Q: The target is acyl carrier protein from the Bacillus cereus group.

Target sequence: MNTICSREEIIEKVKEILCSCIPEHIPKEQLTIESELQKLGITSLRYVKIITEIEEAFDFEFNDEDLVLGKFKTINCLILYIEEKVSSI

Starting minibinder: MKEEEIEKRLKNLQEFHNIIMKIANEPIKKKGKVKEKELKDTEIILDKYLNKFDKDAKFILEHSKDKEIKKEVLKDVRELIRLLKRFFELEEEQ

Backbone model:
């Protein structure tokens, strides 16, 4: 909870989670913060897995309304959301 | 009429919710006796119904003016996420 995460650490961790949750292995080197989540081939079930891993890794819960697929267009949208959550108590 | 469509989608959403709960709980009940092929087959079916659930949830949340209906849908979403987290934990044990 009180672990201070730099933006770089958040980006790297999210890329790790995305790579581990998507069955077609995508090298982390091909992911950028501008990568569109919809184009990564994320199924509804894998999206739930990604959400649960992010919640556990950064010790917060997404607002319930933000859980529906398509809320986060790019990886950067997800990074910004995480940054906001970890900076507030 | 949008109210009629929302009622239809809510009925379907509740049905998909029940189906997902039943399907995910079968391998969870078996715990260590679950075969890897059974888990993979379950994933395919879960993904099918979760996609249907998600579409109805999005429609209701976007178009319904009823706060209680929206609250119920969001509760169902979080409930499914908690159950599916247990399913993923089972997969990691295999």
């Amino acid at each position: 909870m009180n672990t201070i995460c730099s933006r770089e650490e958040i980006i790297e961790k999210v890329k790790e989670i995305l790579c581990s949750c998507i069955p077609e292995h995508i090298p982390k080197e091909q992911l950028t913060i501008e990568s569109e989540l919809q184009k990564l081939g994320i199924t509804s079930l894998r999206y739930v897995k990604i959400i649960t891993e992010i919640e556990e890794a950064f010790d917060f819960e997404f607002n319930d309304e933000d859980l529906v697929l398509g809320k986060f267009k790019t990886i950067n949208c997800l990074i910004l959301y995480i940054e906001e959550k970890v900076s507030s108590i | 009429m949008k109210e009629e469509e929302i009622e239809k989608r809510l009925k379907n959403l509740q049905e998909f919710h029940n189906i997902i709960m039943k399907i995910a709980n079968e391998p969870i009940k078996k715990k260590g006796k679950v075969k890897e092929k059974e888990l993979k087959d379950t994933e395919i079916i879960l993904d099918k119904y979760l996609n249907k659930f998600d579409k109805d949830a999005k429609f209701i949340l976007e178009h319904s003016k009823d706060k209680e209906i929206k609250k119920e849908v969001l509760k169902d979403v979080r409930e499914l996420i908690r159950l599916l987290k247990r399913f993923f934990e089972l997969e990691e044990e295999q």

A: Every structure and binding outcome here is computed, and none is measured.

Q: Is the binder's D47E, E92D variant a stronger binder?

A: Yes, it is predicted to be stronger, and it becomes the parent sequence. In helix 2, E47 keeps the hydrogen bonds to the backbone of target S44 and L45, trading one to T43 for packing against S44. In helix 3, D92 still pairs with target K49, while binder E91 gains a salt bridge to target R46. Either substitution could be responsible.

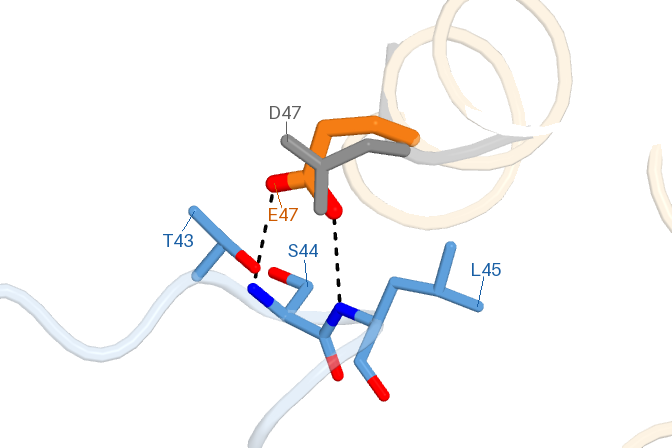
D47E beside target T43, S44 and L45, with the old side chain gray, the new one orange and target residues blue. The close-ups each come from a single predicted structure, whose polar contacts are dashed; the discussion ignores those that don't recur across predictions.

Q: Would R78E with K85A leave binding unaffected?

A: No, predicted binding drops sharply. Binder R78 forms salt bridges with target E55 and D64 and a hydrogen bond to the F62 backbone, whereas E78 only grazes D64 and L67. A85 still touches target T52 but loses lysine's pairing with E56. This acidic patch probably needs positive partners.

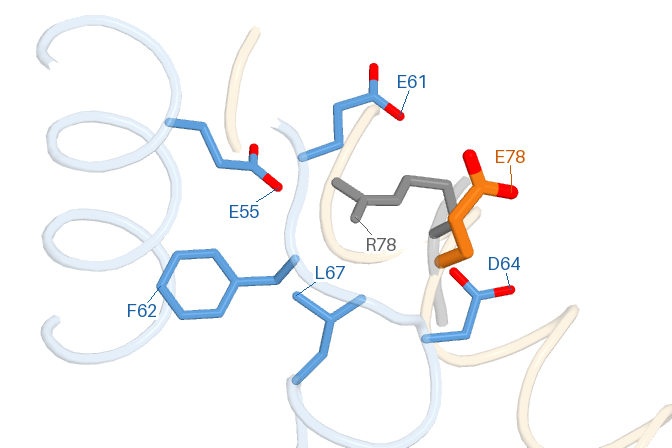
R78E with target E55, E61, F62, D64 and L67.

Q: What consequence do L46V and E47L have for binding?

A: Modelled binding becomes much weaker, with no reliable placement of the binder. In the parent sequence, L46 rests on target L45 while E47 bonds to the target backbone. Leucine's side chain cannot make hydrogen bonds, a plausible cause, though the smaller valine may contribute.

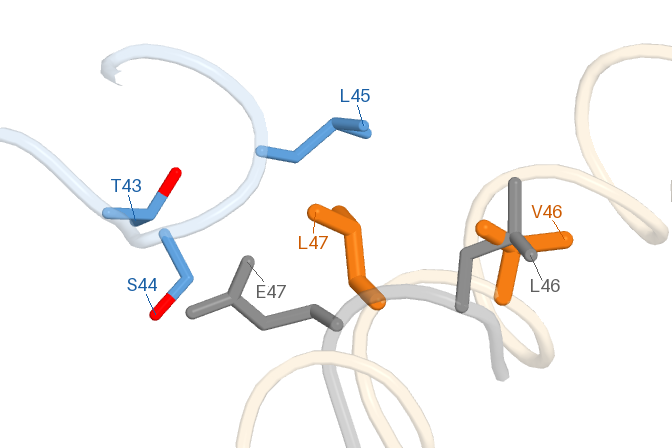
E47L and L46V with target T43, S44 and L45.

Q: Is E43A with K58G a favourable change?

A: No, it is predicted to be very unfavourable. In helix 2, A43 gives up the salt bridge to target R46 and most contact with L45. G58 loses lysine's contacts with the target's V68 and L69 loop. Their separate costs are unclear.

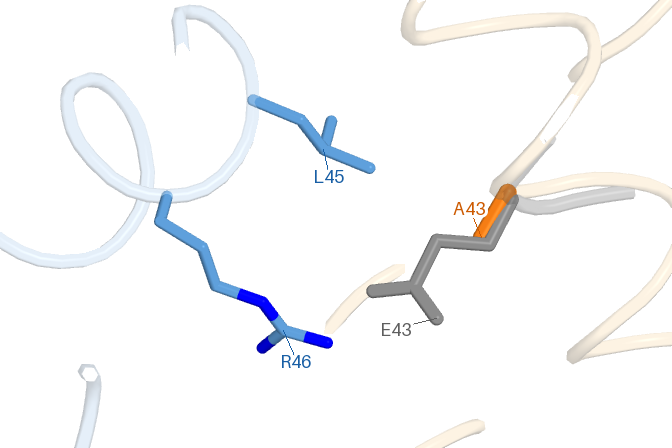
E43A with target L45 and R46.

Q: Is the V77L, I81V variant a stronger binder?

A: Yes, the prediction is stronger, and it becomes the parent sequence. In helix 3, L77 reaches target V68 as well as L67. The smaller V81 keeps target V48 but releases L67, which binder R78 now contacts. Enlarging one hydrophobic side chain while trimming its neighbour may improve the fit.

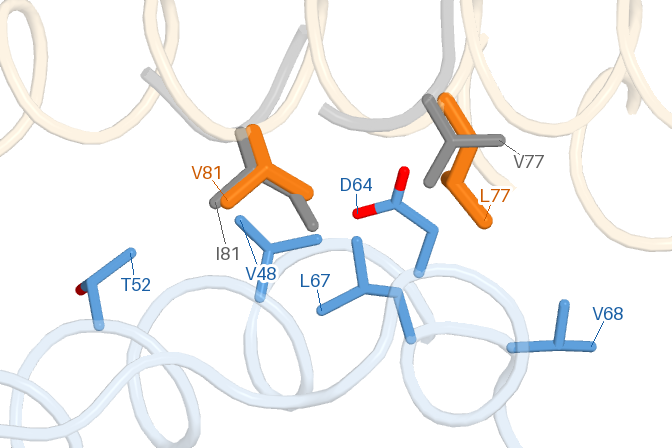
I81V and V77L with target V48, T52, D64, L67 and V68.

Q: Would K8E with E36K leave binding unaffected?

A: Yes, essentially, in the prediction. These positions, in binder helices 1 and 2, have no lasting target contact with either charge. The parent sequence stays.

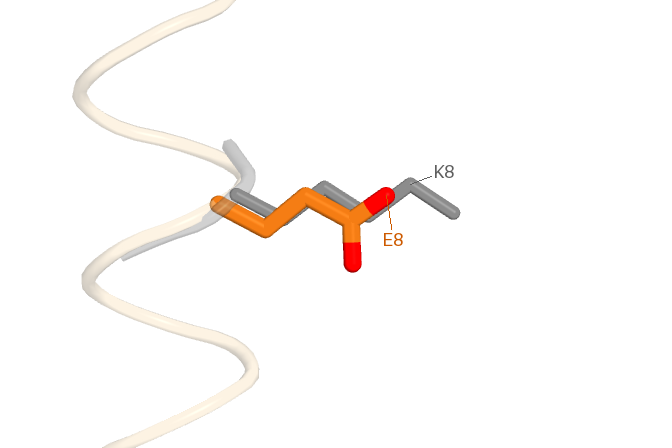
K8E, with no target residue near enough to draw.

Q: What do L61R and K85L do to binding?

A: Predicted binding becomes weaker. R61 in helix 2 makes fuller contact with target V68, but binder K58 loses its hydrogen bond to the L69 backbone. L85 keeps target T52 yet cannot pair with E56, so lost charge pairing may contribute.

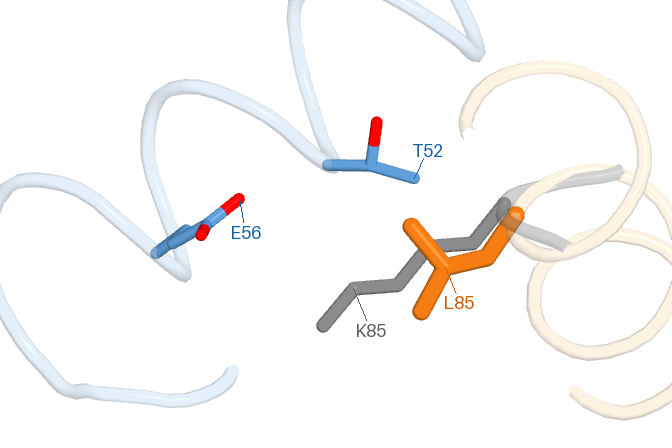
K85L with target T52 and E56.

Q: Is E43R with K58R favourable?

A: It is predicted to be neutral, so the parent sequence stays. R43 loses the salt bridge to target R46 but still lies against L45. R58 retains target V68 and the hydrogen bond to L69. The salt bridge therefore looks dispensable here.

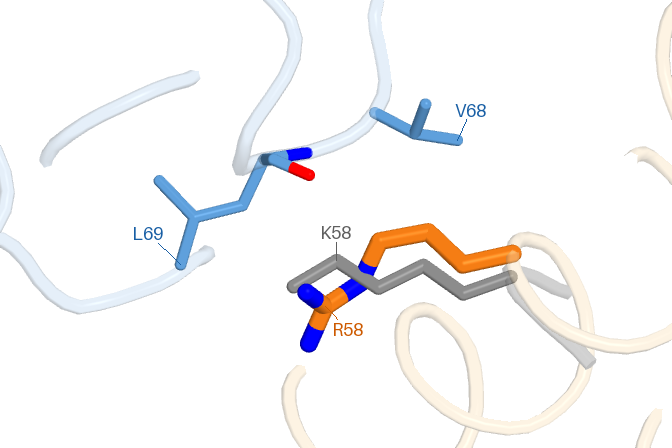
K58R with target V68 and L69.

Q: Is the L61F, R78K variant a stronger binder?

A: No, it is predicted to be weaker, although F61 sits more fully against target V68. K78 keeps the salt bridge to target D64 but loses E55, L67 and the F62 backbone. Arginine's broad, branched tip probably joins partners that lysine cannot reach together.

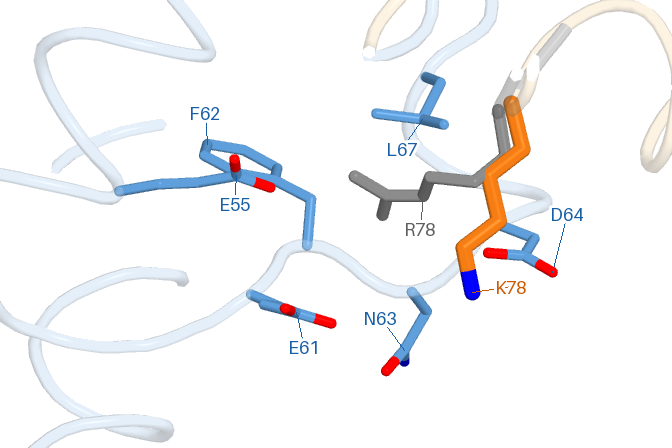
R78K with target E55, E61, F62, N63, D64 and L67.

Q: Would E43D with L84Y leave binding unaffected?

A: No, computed binding falls steeply. The shorter D43 loses target R46 and hardly reaches L45. Y84 in helix 3 touches target L45 and V48 just as leucine does. Its bulky, polar ring may suit that hydrophobic spot poorly, but the contacts don't show this.

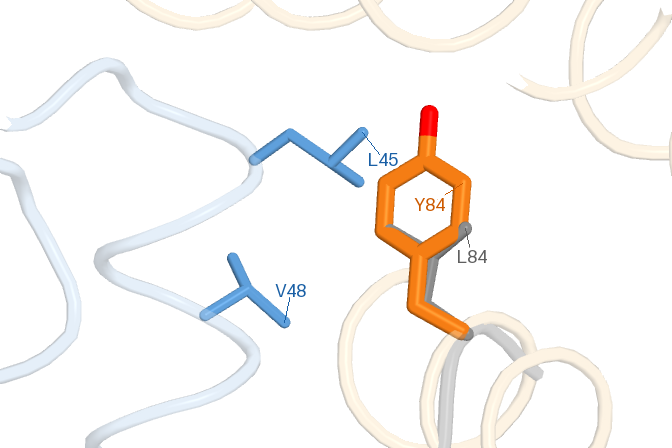
L84Y with target L45 and V48.

Q: What consequence do L46M and L77S have?

A: Modelled binding becomes weaker. M46 only brushes target L45, and the small, polar S77 loses target V68 and most contact with L67. Reduced hydrophobic coverage is the likely cost.

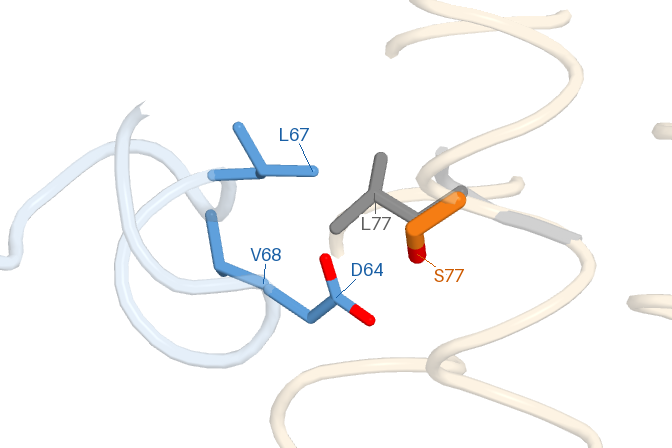
L77S with target D64, L67 and V68.

Q: Is G32K with A57L favourable?

A: Yes, it is predicted to be favourable, and this variant becomes the parent sequence. K32, in a binder loop, stays clear of the target. L57 in helix 2 gains a faint contact with target V68, and binder R78 now also meets target E61. These small differences don't clearly explain the gain.

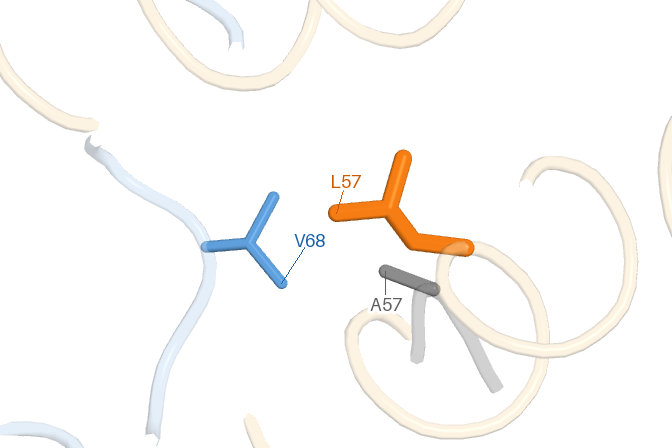
A57L with target V68.

Q: Is the E47L, L74K variant a stronger binder?

A: No, it is predicted to be far weaker, with no dependable binding arrangement. L74 in helix 3 ordinarily lies against target D64 and E65, where lysine might seem suitable. However, both variants carrying E47L have an uncertain placement, which suggests that the binder needs hydrogen bonding at 47.

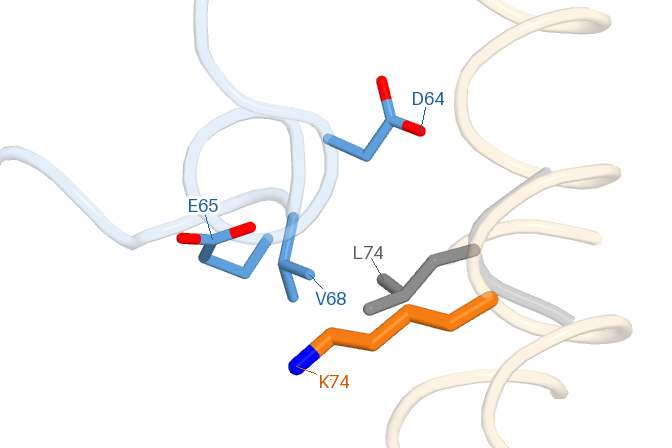
L74K with target D64, E65 and V68, the variant overlaid on the parent sequence's pose.

Q: Would E43R with K58E leave binding unaffected?

A: No, predicted binding drops greatly and the binder sits differently. R43 leaves the target, and E58 skims target T43 and S44 instead of holding V68 and L69. Since E43R is tolerated alongside K58R, suspicion falls on placing a negative charge at 58, facing an acidic target.

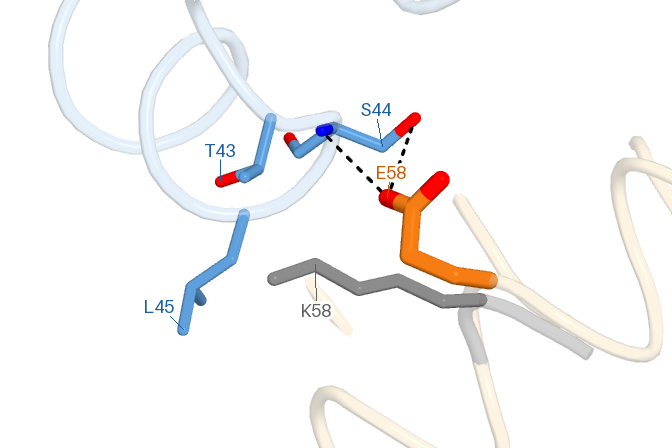
K58E with target T43, S44 and L45, the parent sequence overlaid on the variant's pose.

Q: What do D54S and L74H do to binding?

A: Computed binding becomes much weaker. S54 in helix 2 loses aspartate's contact with target L69. H74 gains a hydrogen bond to target D64 but leaves E65, and binder K58 loses its hold on V68 and the L69 backbone. The new bond apparently cannot offset looser packing along this loop.

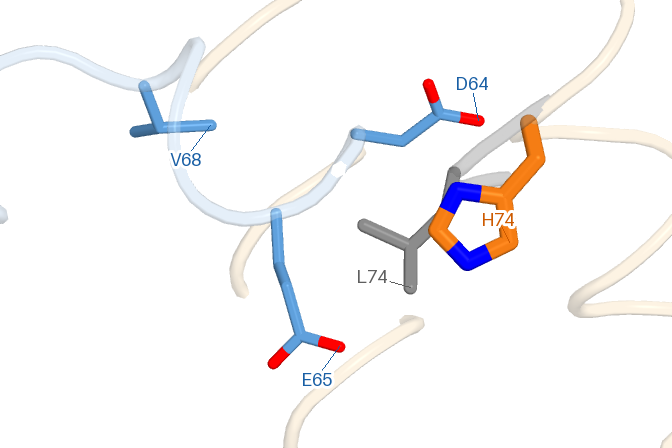
L74H with target D64, E65 and V68.

Q: Is N51E with K58G favourable?

A: It is neutral in the prediction, and the parent sequence stays. E51 in helix 2 loses asparagine's hydrogen bond to target S44, and G58 leaves the target's loop. New hydrogen bonds from binder D54 to target S44 and binder E47 to target T43 may compensate. K58 thus seems expendable here, hinting that E43A matters in the earlier K58G variant.

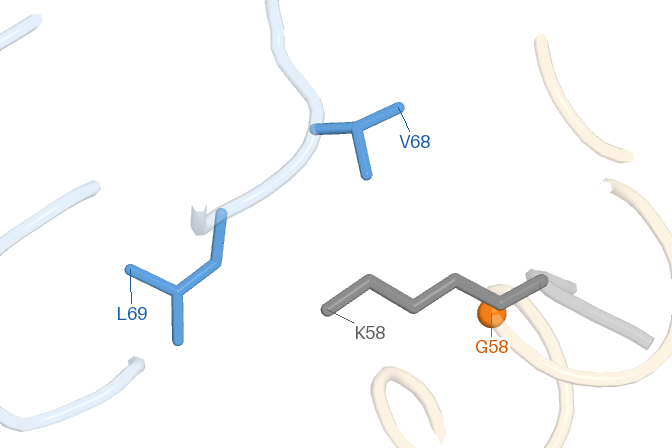
K58G with target V68 and L69.

Q: Is the P27A, E93A variant a stronger binder?

A: No, it is expected to bind about as well, so the parent sequence stays. These positions, in binder helices 1 and 3, have no persistent target contact before or after.

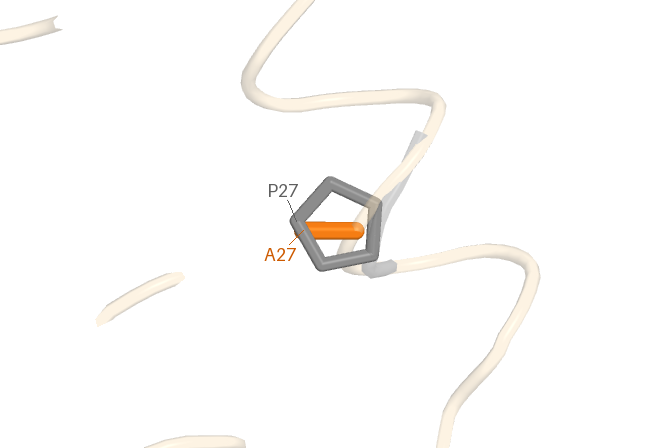
P27A, with no target residue near enough to draw.

Q: Would E43I with L77F leave binding unaffected?

A: No, predicted binding drops. I43 has only glancing contact with target L45 and R46, and F77 keeps target L67 but swaps V68 for V48. Binder E47 also loses its hydrogen bonds to the target backbone, perhaps because the larger ring shifts the fit.

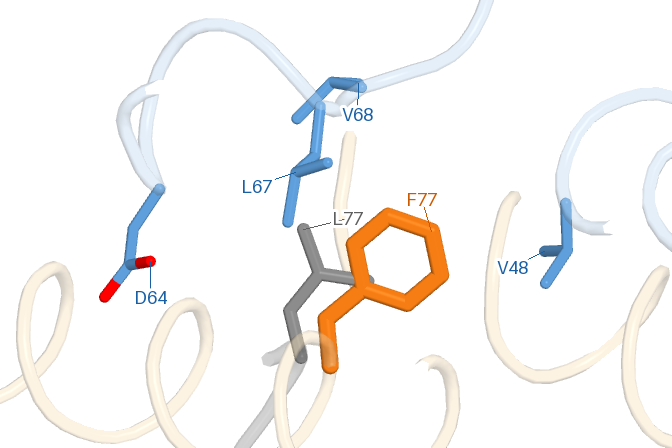
L77F with target V48, D64, L67 and V68.

Q: What consequence do E47N and D54F have?

A: Modelled binding becomes weaker. N47 keeps the backbone hydrogen bonds to target S44 and L45 and adds one to T43, while F54 spreads from target L69 onto S44 and V48. The contacts don't explain the decline, though losing glutamate's charge or crowding by the ring could.

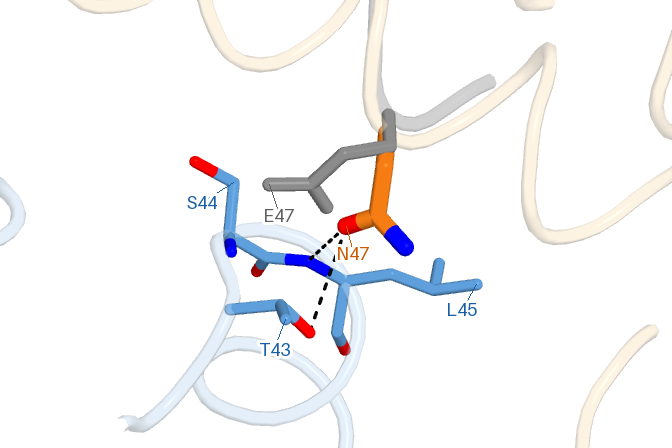
E47N with target T43, S44 and L45.

Q: Which design is best overall?

A: It is the parent sequence carrying G32K, D47E, A57L, V77L, I81V and E92D. Its interface is modelled with confidence, and it is predicted to bind far better than the starting design.

Final sequence: MKEEEIEKRLKNLQEFHNIIMKIANEPIKKKKKVKEKELKDTEIILEKYLNKFDKDLKFILEHSKDKEIKKEVLKDLRELVRLLKRFFELEDEQ

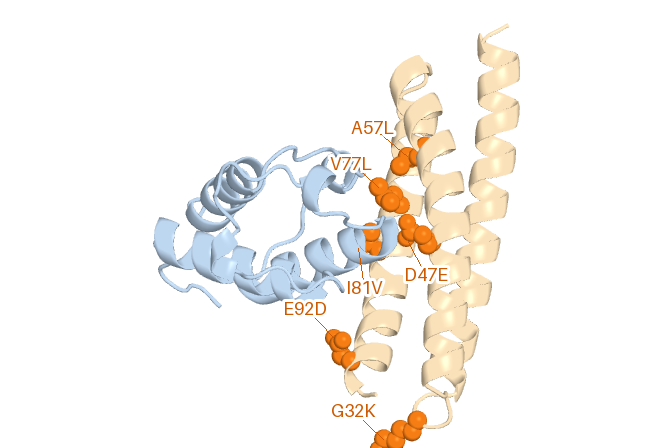
The final complex, with the target pale blue, the binder pale orange and side chains that differ from the start as orange spheres.

Q: What does this target want from a binder?

A: The predictions favor a hydrophobic centre with well-placed polar partners around it, though paired substitutions leave individual credit uncertain. Binder L46, L50, V81, L84 and F88 cover target L45 and V48, while L77 covers L67 and V68. Binder D54 and L74 rest against the target's L69 and its D64 and E65, respectively.

Position 47 favors a hydrogen-bond acceptor, with glutamate in the best design, for the backbone of target S44 and L45. Position 78 favors arginine for target E55, D64 and the F62 backbone. Binder K85 pairs with target E56, and binder E91 and D92 face the target's basic R46 and K49 patch. Position 43 seems to need a long side chain lying against target L45, with either charge possible.

The predictions argue against variants with leucine at 47, glutamate at 58 or 78, short or branched residues at 43, serine at 77, or aromatic rings at 54, 77 or 84. Extra contacts alone do not guarantee better predicted binding.